# Fitting a nanobody to a DUF2442 protein

The surface this nanobody covers lies on a bacterial DUF2442 domain-containing protein. It includes an acidic loop, aromatic side chains on nearby helices, and a tyrosine near the start of the chain. All structures and outcomes described here are computed predictions, with no measurement behind them.

The target: MYLAVKEVKPLRDYQLELTFENGEKRIFDMKPYLDKGIYKELKDENKFKTVRISFDSIEWCNQADIDPEFLYKKSVECVLQ

The starting nanobody: DVQLVESGGGLVQPGGSLRLSCAASGFTFSEKRMSWFRQAPGKEREFIGAISWIFDYPYYADSEKGRFTISRDNSKNTLYLQMNSLRPEDTAVYYCAASSGWRVYTEEEMEYWGQGTLVTVSS

Backbone model:
């Protein structure tokens, strides 16, 4: 079971602001994954900023994607309003 | 030429354990999401679980809580399914499958399928 991602916004320092279908806003830090496989290409900030919603999750222009359950489990609650 | 070959199936008594293997060739194994499905007689094929991402993050169907463990060995291009506490209703043909995308539970998104291996759980 997963919560769909409804919005994604690339932030500074390889962070993503995610809005899930239940209304939660969470911050996902991409840095731990930037040394792995296809995600290495996302160190280029121009490529990182291409992130968009795709099939209830997110995808970059190089076709890299992330499972929505993983995004939820590894993200942290957005504490600022 | 892409191949996925399941092995390790057989007859096992209720409460027993079995480890299935899926040997892969013809593609870059470490860059695919790998899934296990099964099909019991007279039923539709159902998702069991998958390993998502290249860092081996496992994901399971909600119905398979705690009895099955999925792992992979990228050095051997092999996917594994460890099944414990087997029941007669686990009798099925077990299939491995591969996908590039995150929707690992969707049959239609699978790029490659194995031929299947039969598991029979019976007294």
């Amino acid at each position: 079971m997963y919560l769909a991602v409804k919005e994604v916004k690339p932030l500074r320092d390889y962070q993503l602001e995610l809005t899930f279908e239940n209304g939660e806003k969470r911050i996902f830090d991409m840095k731990p994954y930037l040394d792995k496989g296809i995600y290495k290409e996302l160190k280029d900030e121009n490529k990182f900023k291409t992130v968009r919603i795709s099939f209830d999750s997110i995808e970059w222009c190089n076709q890299a994607d992330i499972d929505p359950e993983f995004l939820y489990k590894k993200s942290v609650e957005c504490v600022l309003q | 030429d892409v191949q996925l070959v399941e092995s390790g199936g057989g007859l096992v008594q209720p409460g027993g354990s079995l480890r299935l293997s899926c040997a892969a060739s013809g593609f870059t194994f470490s860059e695919k999401r790998m899934s296990w499905f099964r099909q019991a007689p007279g039923k539709e094929r159902e998702f069991i679980g998958a390993i998502s991402w290249i860092f081996d993050y496992p994901y399971y169907a909600d119905s398979e809580k705690g009895r099955f463990t999925i792992s992979r060995d990228n050095s051997k291009n092999t996917l594994y399914l460890q099944m414990n506490s087997l029941r007669p209703e686990d009798t099925a043909v077990y299939y491995c499958a591969a996908s590039s995308g995150w929707r690992v539970y969707t049959e239609e998104e699978m790029e490659y399928w194995g031929q299947g291996t039969l598991v029979t759980v019976s007294s």

Residues are numbered sequentially along each chain, not by an antibody scheme.

All three of the nanobody's binding loops reach the target. In CDR1, Arg33 forms salt bridges with target Asp65 and Asp67. In CDR2, Trp53, Phe55, Tyr57 and Tyr59 rest against the target's helices. In CDR3, Trp102 lies along the acidic loop, Arg103 meets target Phe55, and Tyr105 meets target Tyr2.

## The acidic loop and its surroundings

Does R33K, in CDR1, strengthen the binder's hold? No, predicted binding gets weaker. Arginine pairs with both target Asp65 and Asp67, whereas the lysine candidate cannot be placed reliably on the target. Lysine keeps the charge, so the difference may lie in arginine's broad, flat tip, which donates hydrogen bonds in several directions.

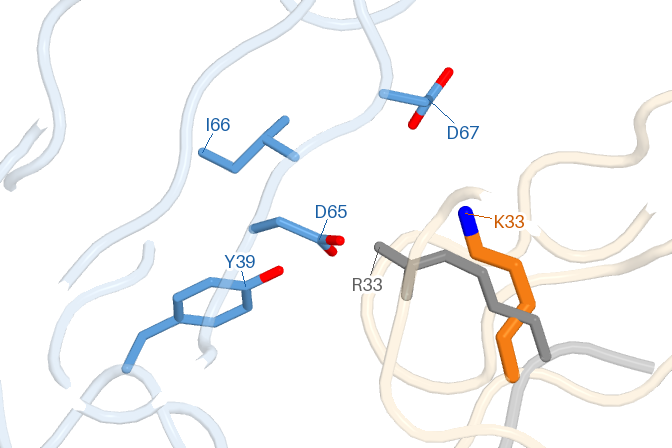
R33K near target Tyr39, Asp65 and Asp67, with the old side chain in gray, the new one in orange and target residues in blue. In every panel, a dashed line is a polar contact in that particular model; the text follows the consensus of the predictions, so the two can differ.

Does R33Y/W53D undermine what the starting design does well? Yes, modelled binding suffers. The pair replaces both the salt-bridging arginine and the CDR2 tryptophan that rests on target Tyr39, and no dependable arrangement emerges. An aspartate near the acidic loop could be repelled, but this candidate cannot separate the two edits.

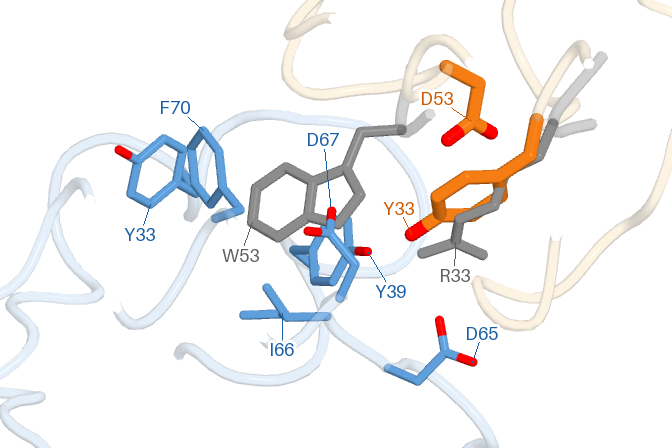
R33Y/W53D, with target residues including Tyr39, Asp65 and Asp67.

Is W102N, in CDR3, a better binder, a worse one, or equivalent? It is predicted to be worse. The tryptophan spreads across target Tyr2, Asp56, Ser57, Asp65, Asp67 and Pro68, and its backbone hydrogen-bonds to Asp65. With asparagine the complex becomes uncertain, plausibly because so small a side chain cannot cover that surface.

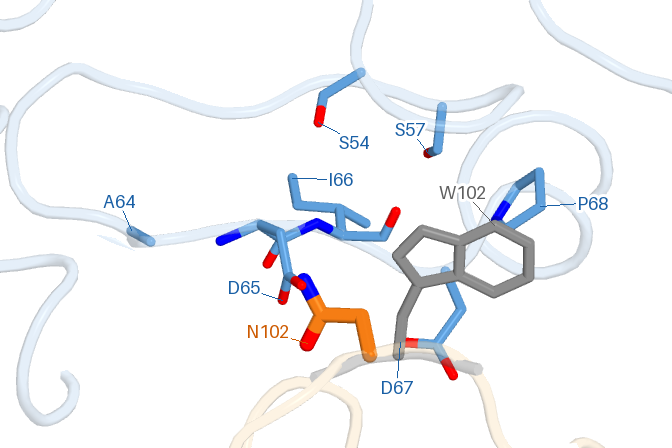
W102N laid onto the earlier design's pose, beside target Ser57 and Ala64 through Pro68.

Would the W53V candidate bind more tightly or more loosely? Neither: it is expected to bind about as well, and the edit is not kept. Valine gives up the contact with target Tyr39 and finds no lasting partner. Meanwhile binder Phe55 picks up target Tyr39 and Ile66, and binder Tyr57 hydrogen-bonds to target Glu69, which may make up for the loss.

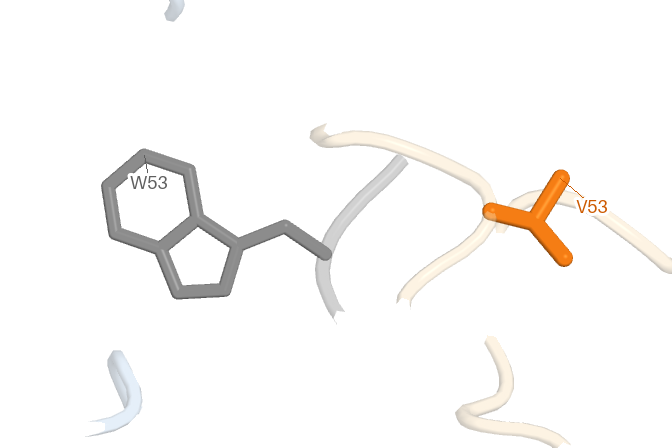
W53V, with the old binder laid onto the new pose and no target residue close enough to draw.

How does R33L change affinity? It probably lowers it, according to the prediction. Leucine can offer neither charge nor side-chain hydrogen bonds to target Asp65 and Asp67, and the binder's placement becomes doubtful. Covering carboxylates without giving them a polar partner is generally costly, and may be so here.

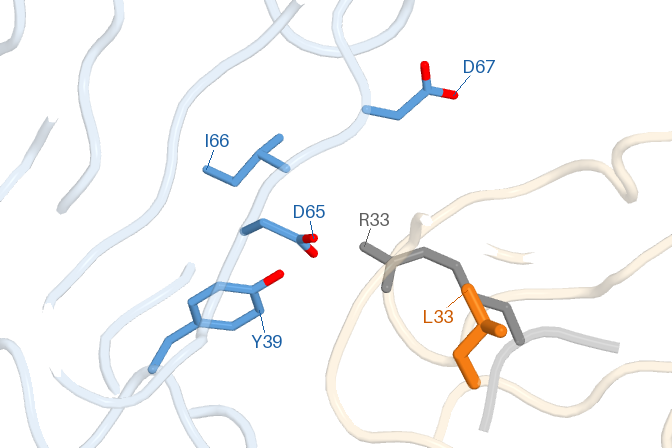
R33L beside target Tyr39, Asp65, Ile66 and Asp67.

## The target's N-terminus

Does Y105S, in CDR3, give a firmer hold? No, computed binding stays roughly where it was, and the starting design remains the best design so far. Binder Tyr105 lies against target Tyr2 and hydrogen-bonds to it, while serine makes no persistent contact. That interaction appears dispensable in this setting.

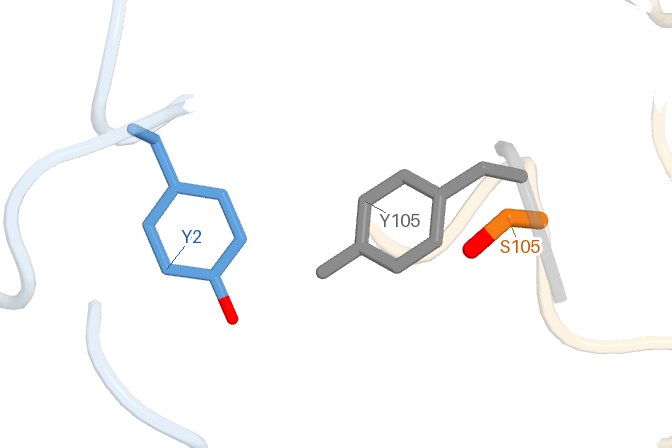
Y105S next to target Tyr2.

Does Y105L set the design back? Yes, it is predicted to. With leucine replacing the ring that meets target Tyr2, the candidate has no trustworthy docked position. Because serine is tolerated, losing the tyrosine cannot be the whole reason, and the contacts leave the difference unexplained.

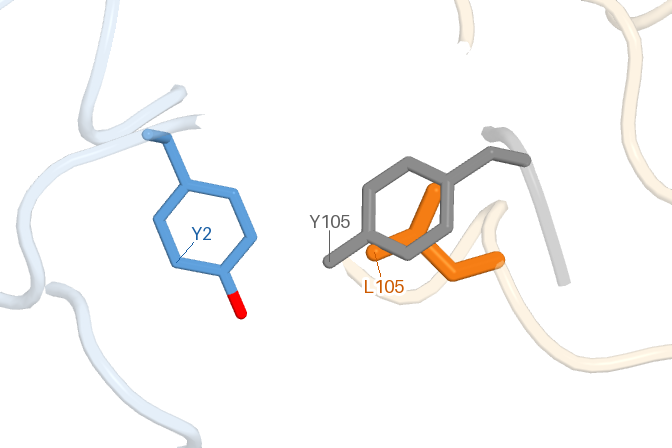
Y105L next to target Tyr2.

## CDR2 and the helices

Where does W53R fall: better, worse or equivalent? It is a better binder in the prediction and becomes the best design so far. Position 53 trades its contact with target Tyr39 for a salt bridge to Asp65. Binder Phe55 takes over target Tyr39, and binder Tyr59 gains contact with target Asp67. Since valine here only breaks even, the gain probably comes from a long, positive side chain reaching the acidic loop.

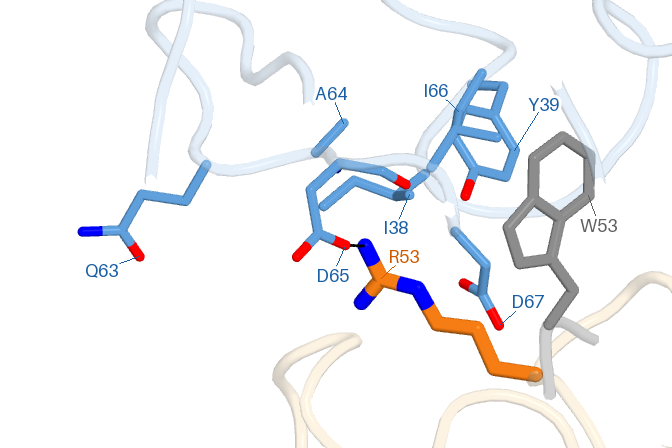
W53R among target Ile38, Tyr39 and Gln63 through Asp67.

With Arg53 in place, does I54G/F55L bind more tightly or more loosely? Far more loosely, as modelled. Before the edits, binder Ile54 touches target Lys36 and Tyr39, and binder Phe55 sits among target Tyr33, Tyr39 and Phe70. Afterward no convincing complex forms. Both edits remove hydrophobic bulk, and glycine may also loosen the loop, but their shares of the loss are unknown.

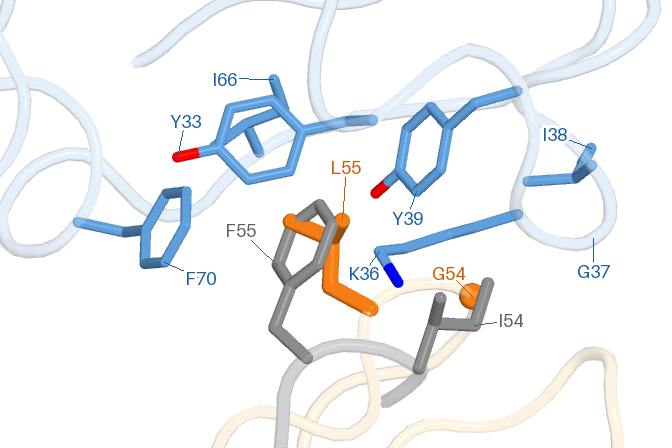
I54G/F55L, with target residues including Tyr33, Lys36, Tyr39 and Phe70.

What does Y57N/Y59R do to affinity? Predicted affinity falls steeply. Binder Tyr57 leans on target Phe70, while Tyr59 lies against target Asp67 and Glu69 and hydrogen-bonds to Asp67. The edited binder cannot be positioned with confidence. Arginine might seem suited to those acids, but any charge benefit apparently fails to offset the loss of both rings.

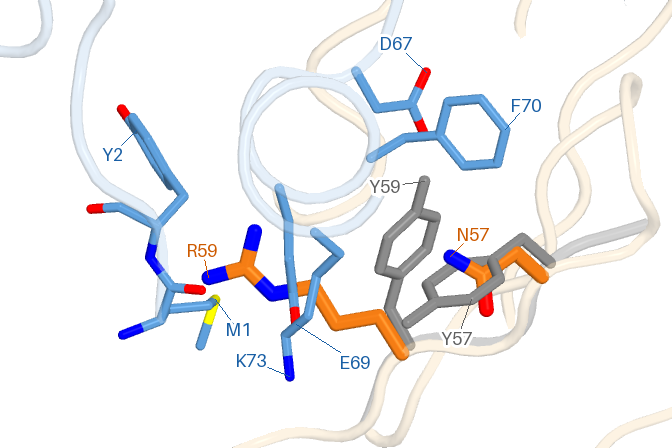
Y57N/Y59R laid onto the earlier design's pose, near target Asp67, Glu69, Phe70 and Lys73.

## Where CDR1 and CDR2 meet the target

Does R33Y/F55L strengthen the hold of the Arg53 design? Yes, predicted binding strengthens, and both edits are carried forward. Binder Tyr33 gives up the arginine's salt bridges and instead rests against target Asp65, hydrogen-bonding to it. Leu55 keeps the phenylalanine's partners, target Tyr33, Tyr39 and Phe70. In addition, binder Arg53 hydrogen-bonds to the backbone of target Gln63, and binder Ile54 reaches target Ile38.

Each edit has already appeared in a losing pair, so context seems to matter. Arg53 may now supply the charge that Asp65 needs, freeing position 33 for a neutral hydrogen-bond donor. Neither edit is tested alone, so neither can claim the gain.

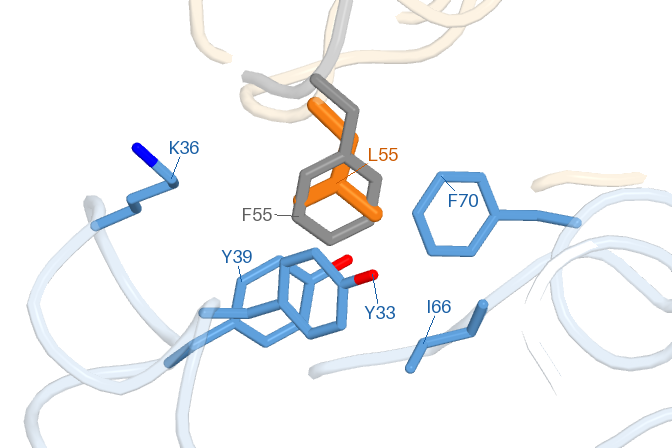
The F55L edit among target Tyr33, Lys36, Tyr39, Ile66 and Phe70.

Does Y33F in the binder undercut the best design so far? Yes, computed binding weakens. Phenylalanine lacks only the hydroxyl, yet the hydrogen bond to target Asp65 disappears and the ring only grazes that residue. This clean comparison suggests that the polar tip is what suits tyrosine to the site.

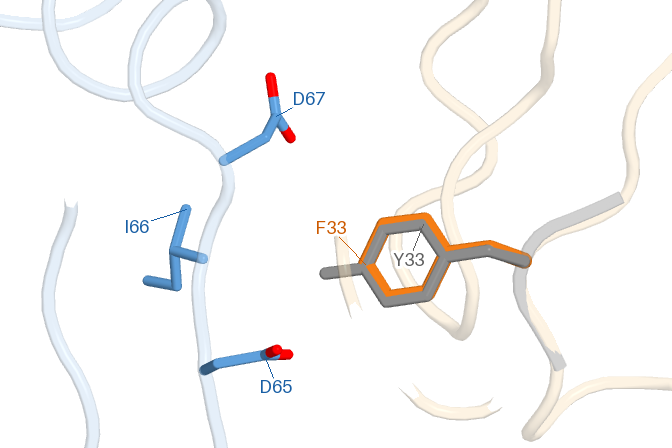
Binder edit Y33F beside target Asp65, Ile66 and Asp67.

## The CDR3 side of the interface

Does Y105N make a better, worse or equivalent binder? A worse one, by prediction. Asparagine keeps neither the packing nor the hydrogen bond with target Tyr2, and a hydrogen bond from binder Tyr57 to target Lys73 also goes. Serine's earlier loss of Tyr2 was harmless, so the cost may reflect this second loss or the changed background.

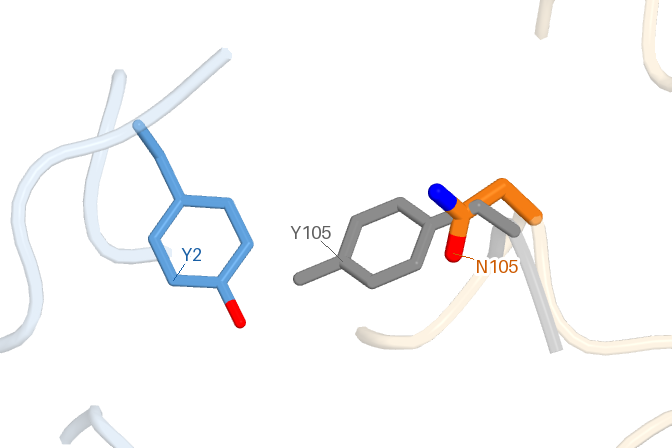
Y105N next to target Tyr2.

Would S99A/Y105R grip more tightly or more loosely than the best design so far? It is predicted to grip more tightly, and both edits stay. Arg105 exchanges the tyrosine's contacts with target Tyr2 for a salt bridge to Glu69, on a helix. Position 99 has no stable target contact as either serine or alanine. The new charge pair is the visible explanation, although an effect of alanine on loop shape cannot be excluded.

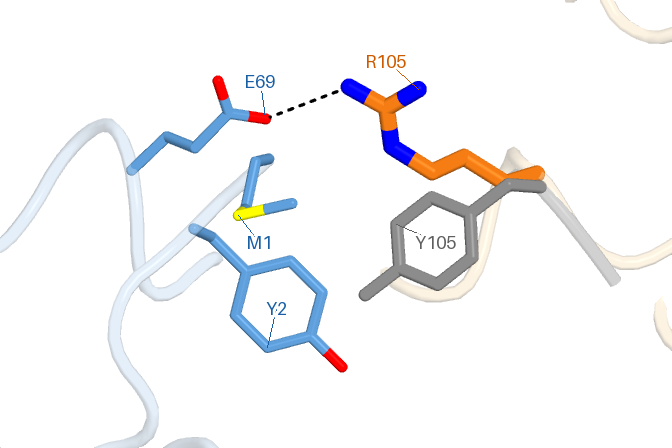
The Y105R edit near target Met1, Tyr2 and Glu69.

How does E109D, further along CDR3, affect affinity? It raises predicted affinity and is kept. Neither glutamate nor the shorter aspartate holds onto the target, so the effect looks indirect. Binder Arg105 adds a salt bridge to target Asp67 and contact with Tyr2, and binder Trp102 reaches target Ile66, while binder Tyr59 loses its hydrogen bond to Asp67. The shorter side chain may let CDR3 settle differently.

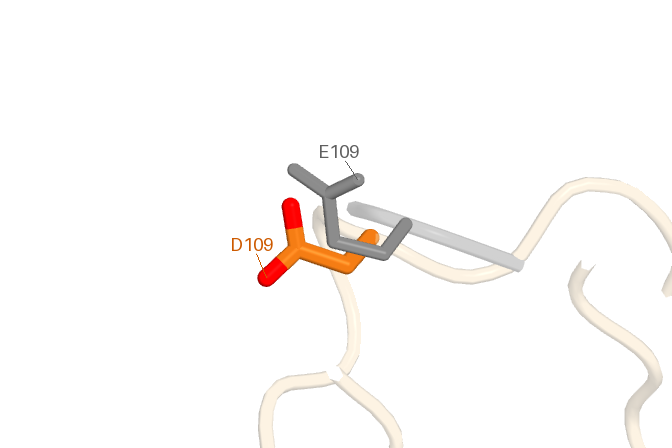
E109D, with no target residue near enough to draw.

In this remodelled CDR3, does W102N improve the hold? No, predicted binding becomes much weaker. Asparagine hydrogen-bonds to target Asp65 and touches Asp67, but abandons Tyr2, Asp56, Ser57, Ile66 and Pro68. Binder Arg105 also loses its bridge to Asp67, and binder Ile54 leaves target Gly37. New contacts from binder Tyr33 to target Asp67 and from binder Tyr57 to target Lys73 do not compensate. Again, the breadth of the tryptophan ring seems to be what counts.

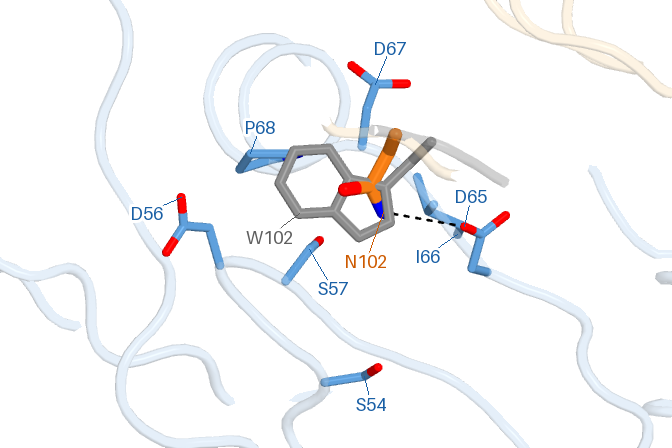
W102N beside target Ser54, Asp56, Ser57 and Asp65 through Pro68.

## The helix after the acidic loop

Does Y57K/Y59F undermine the best design so far? Yes, severely, in the prediction. Binder Tyr57 covers target Phe70 and Tyr59 lies on target Asp67 and Glu69, but their replacements yield no reliable binding geometry. Lysine may be a poor substitute for a ring near target Lys73, and phenylalanine offers the acids no hydroxyl. Either edit or both could be responsible.

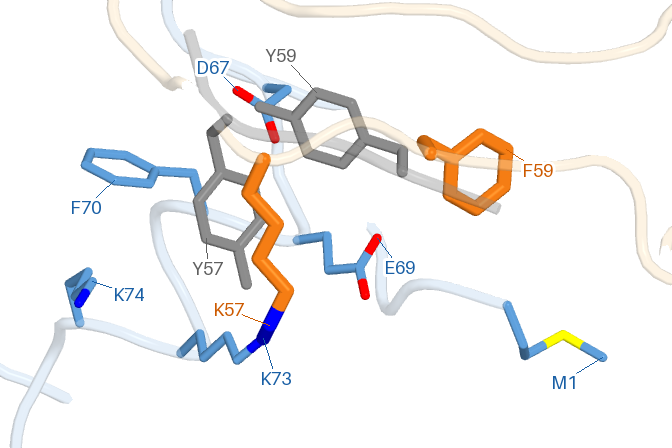
Y57K/Y59F, with target residues including Asp67, Glu69, Phe70 and Lys73.

## The whole interface

The best design overall carries R33Y/W53R/F55L/S99A/Y105R/E109D. It is predicted to bind far better than the starting nanobody, and its interface is modelled with confidence.

Its sequence: DVQLVESGGGLVQPGGSLRLSCAASGFTFSEKYMSWFRQAPGKEREFIGAISRILDYPYYADSEKGRFTISRDNSKNTLYLQMNSLRPEDTAVYYCAAASGWRVRTEEDMEYWGQGTLVTVSS

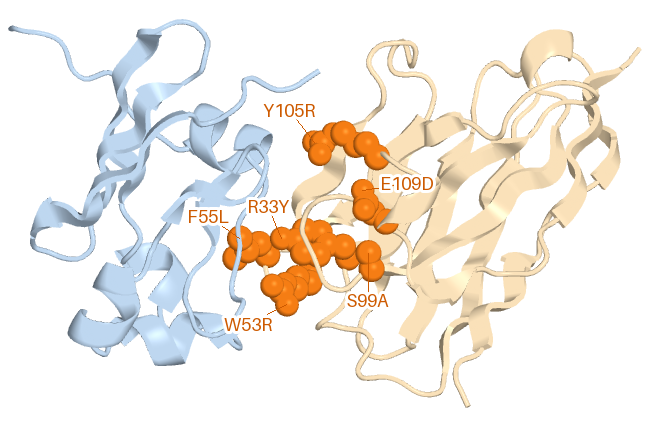
The final complex, with the target in pale blue, the binder in pale orange and side chains that differ from the start as orange spheres.

What does this target want from a binder? The predictions favor long, positive side chains and hydrogen-bond donors around its acidic stretch: binder Arg53 and Tyr33 on target Asp65, and binder Arg105 on target Asp67 and Glu69. Aspartate at binder position 109 appears to help indirectly. They also favor a broad aromatic side chain at 102, where tryptophan spans the acidic loop and its neighbors.

Against the helices, the favored surface is hydrophobic and aromatic. Binder Ile54 covers target Lys36 through Tyr39, and leucine or phenylalanine at 55 fits among target Tyr33, Tyr39 and Phe70. Binder Tyr57 and Tyr59 continue that cover over target Phe70, Glu69 and Asp67.

The predictions argue against asparagine at 102, leucine or asparagine at 105, and lysine, leucine or phenylalanine at 33. They also disfavor shrinking 54 and 55 together or replacing the tyrosines at 57 and 59 together. An acid at 53 is suspect, though it appears only in a pair, and an edit from a losing pair can still belong in a better design once its neighbors change.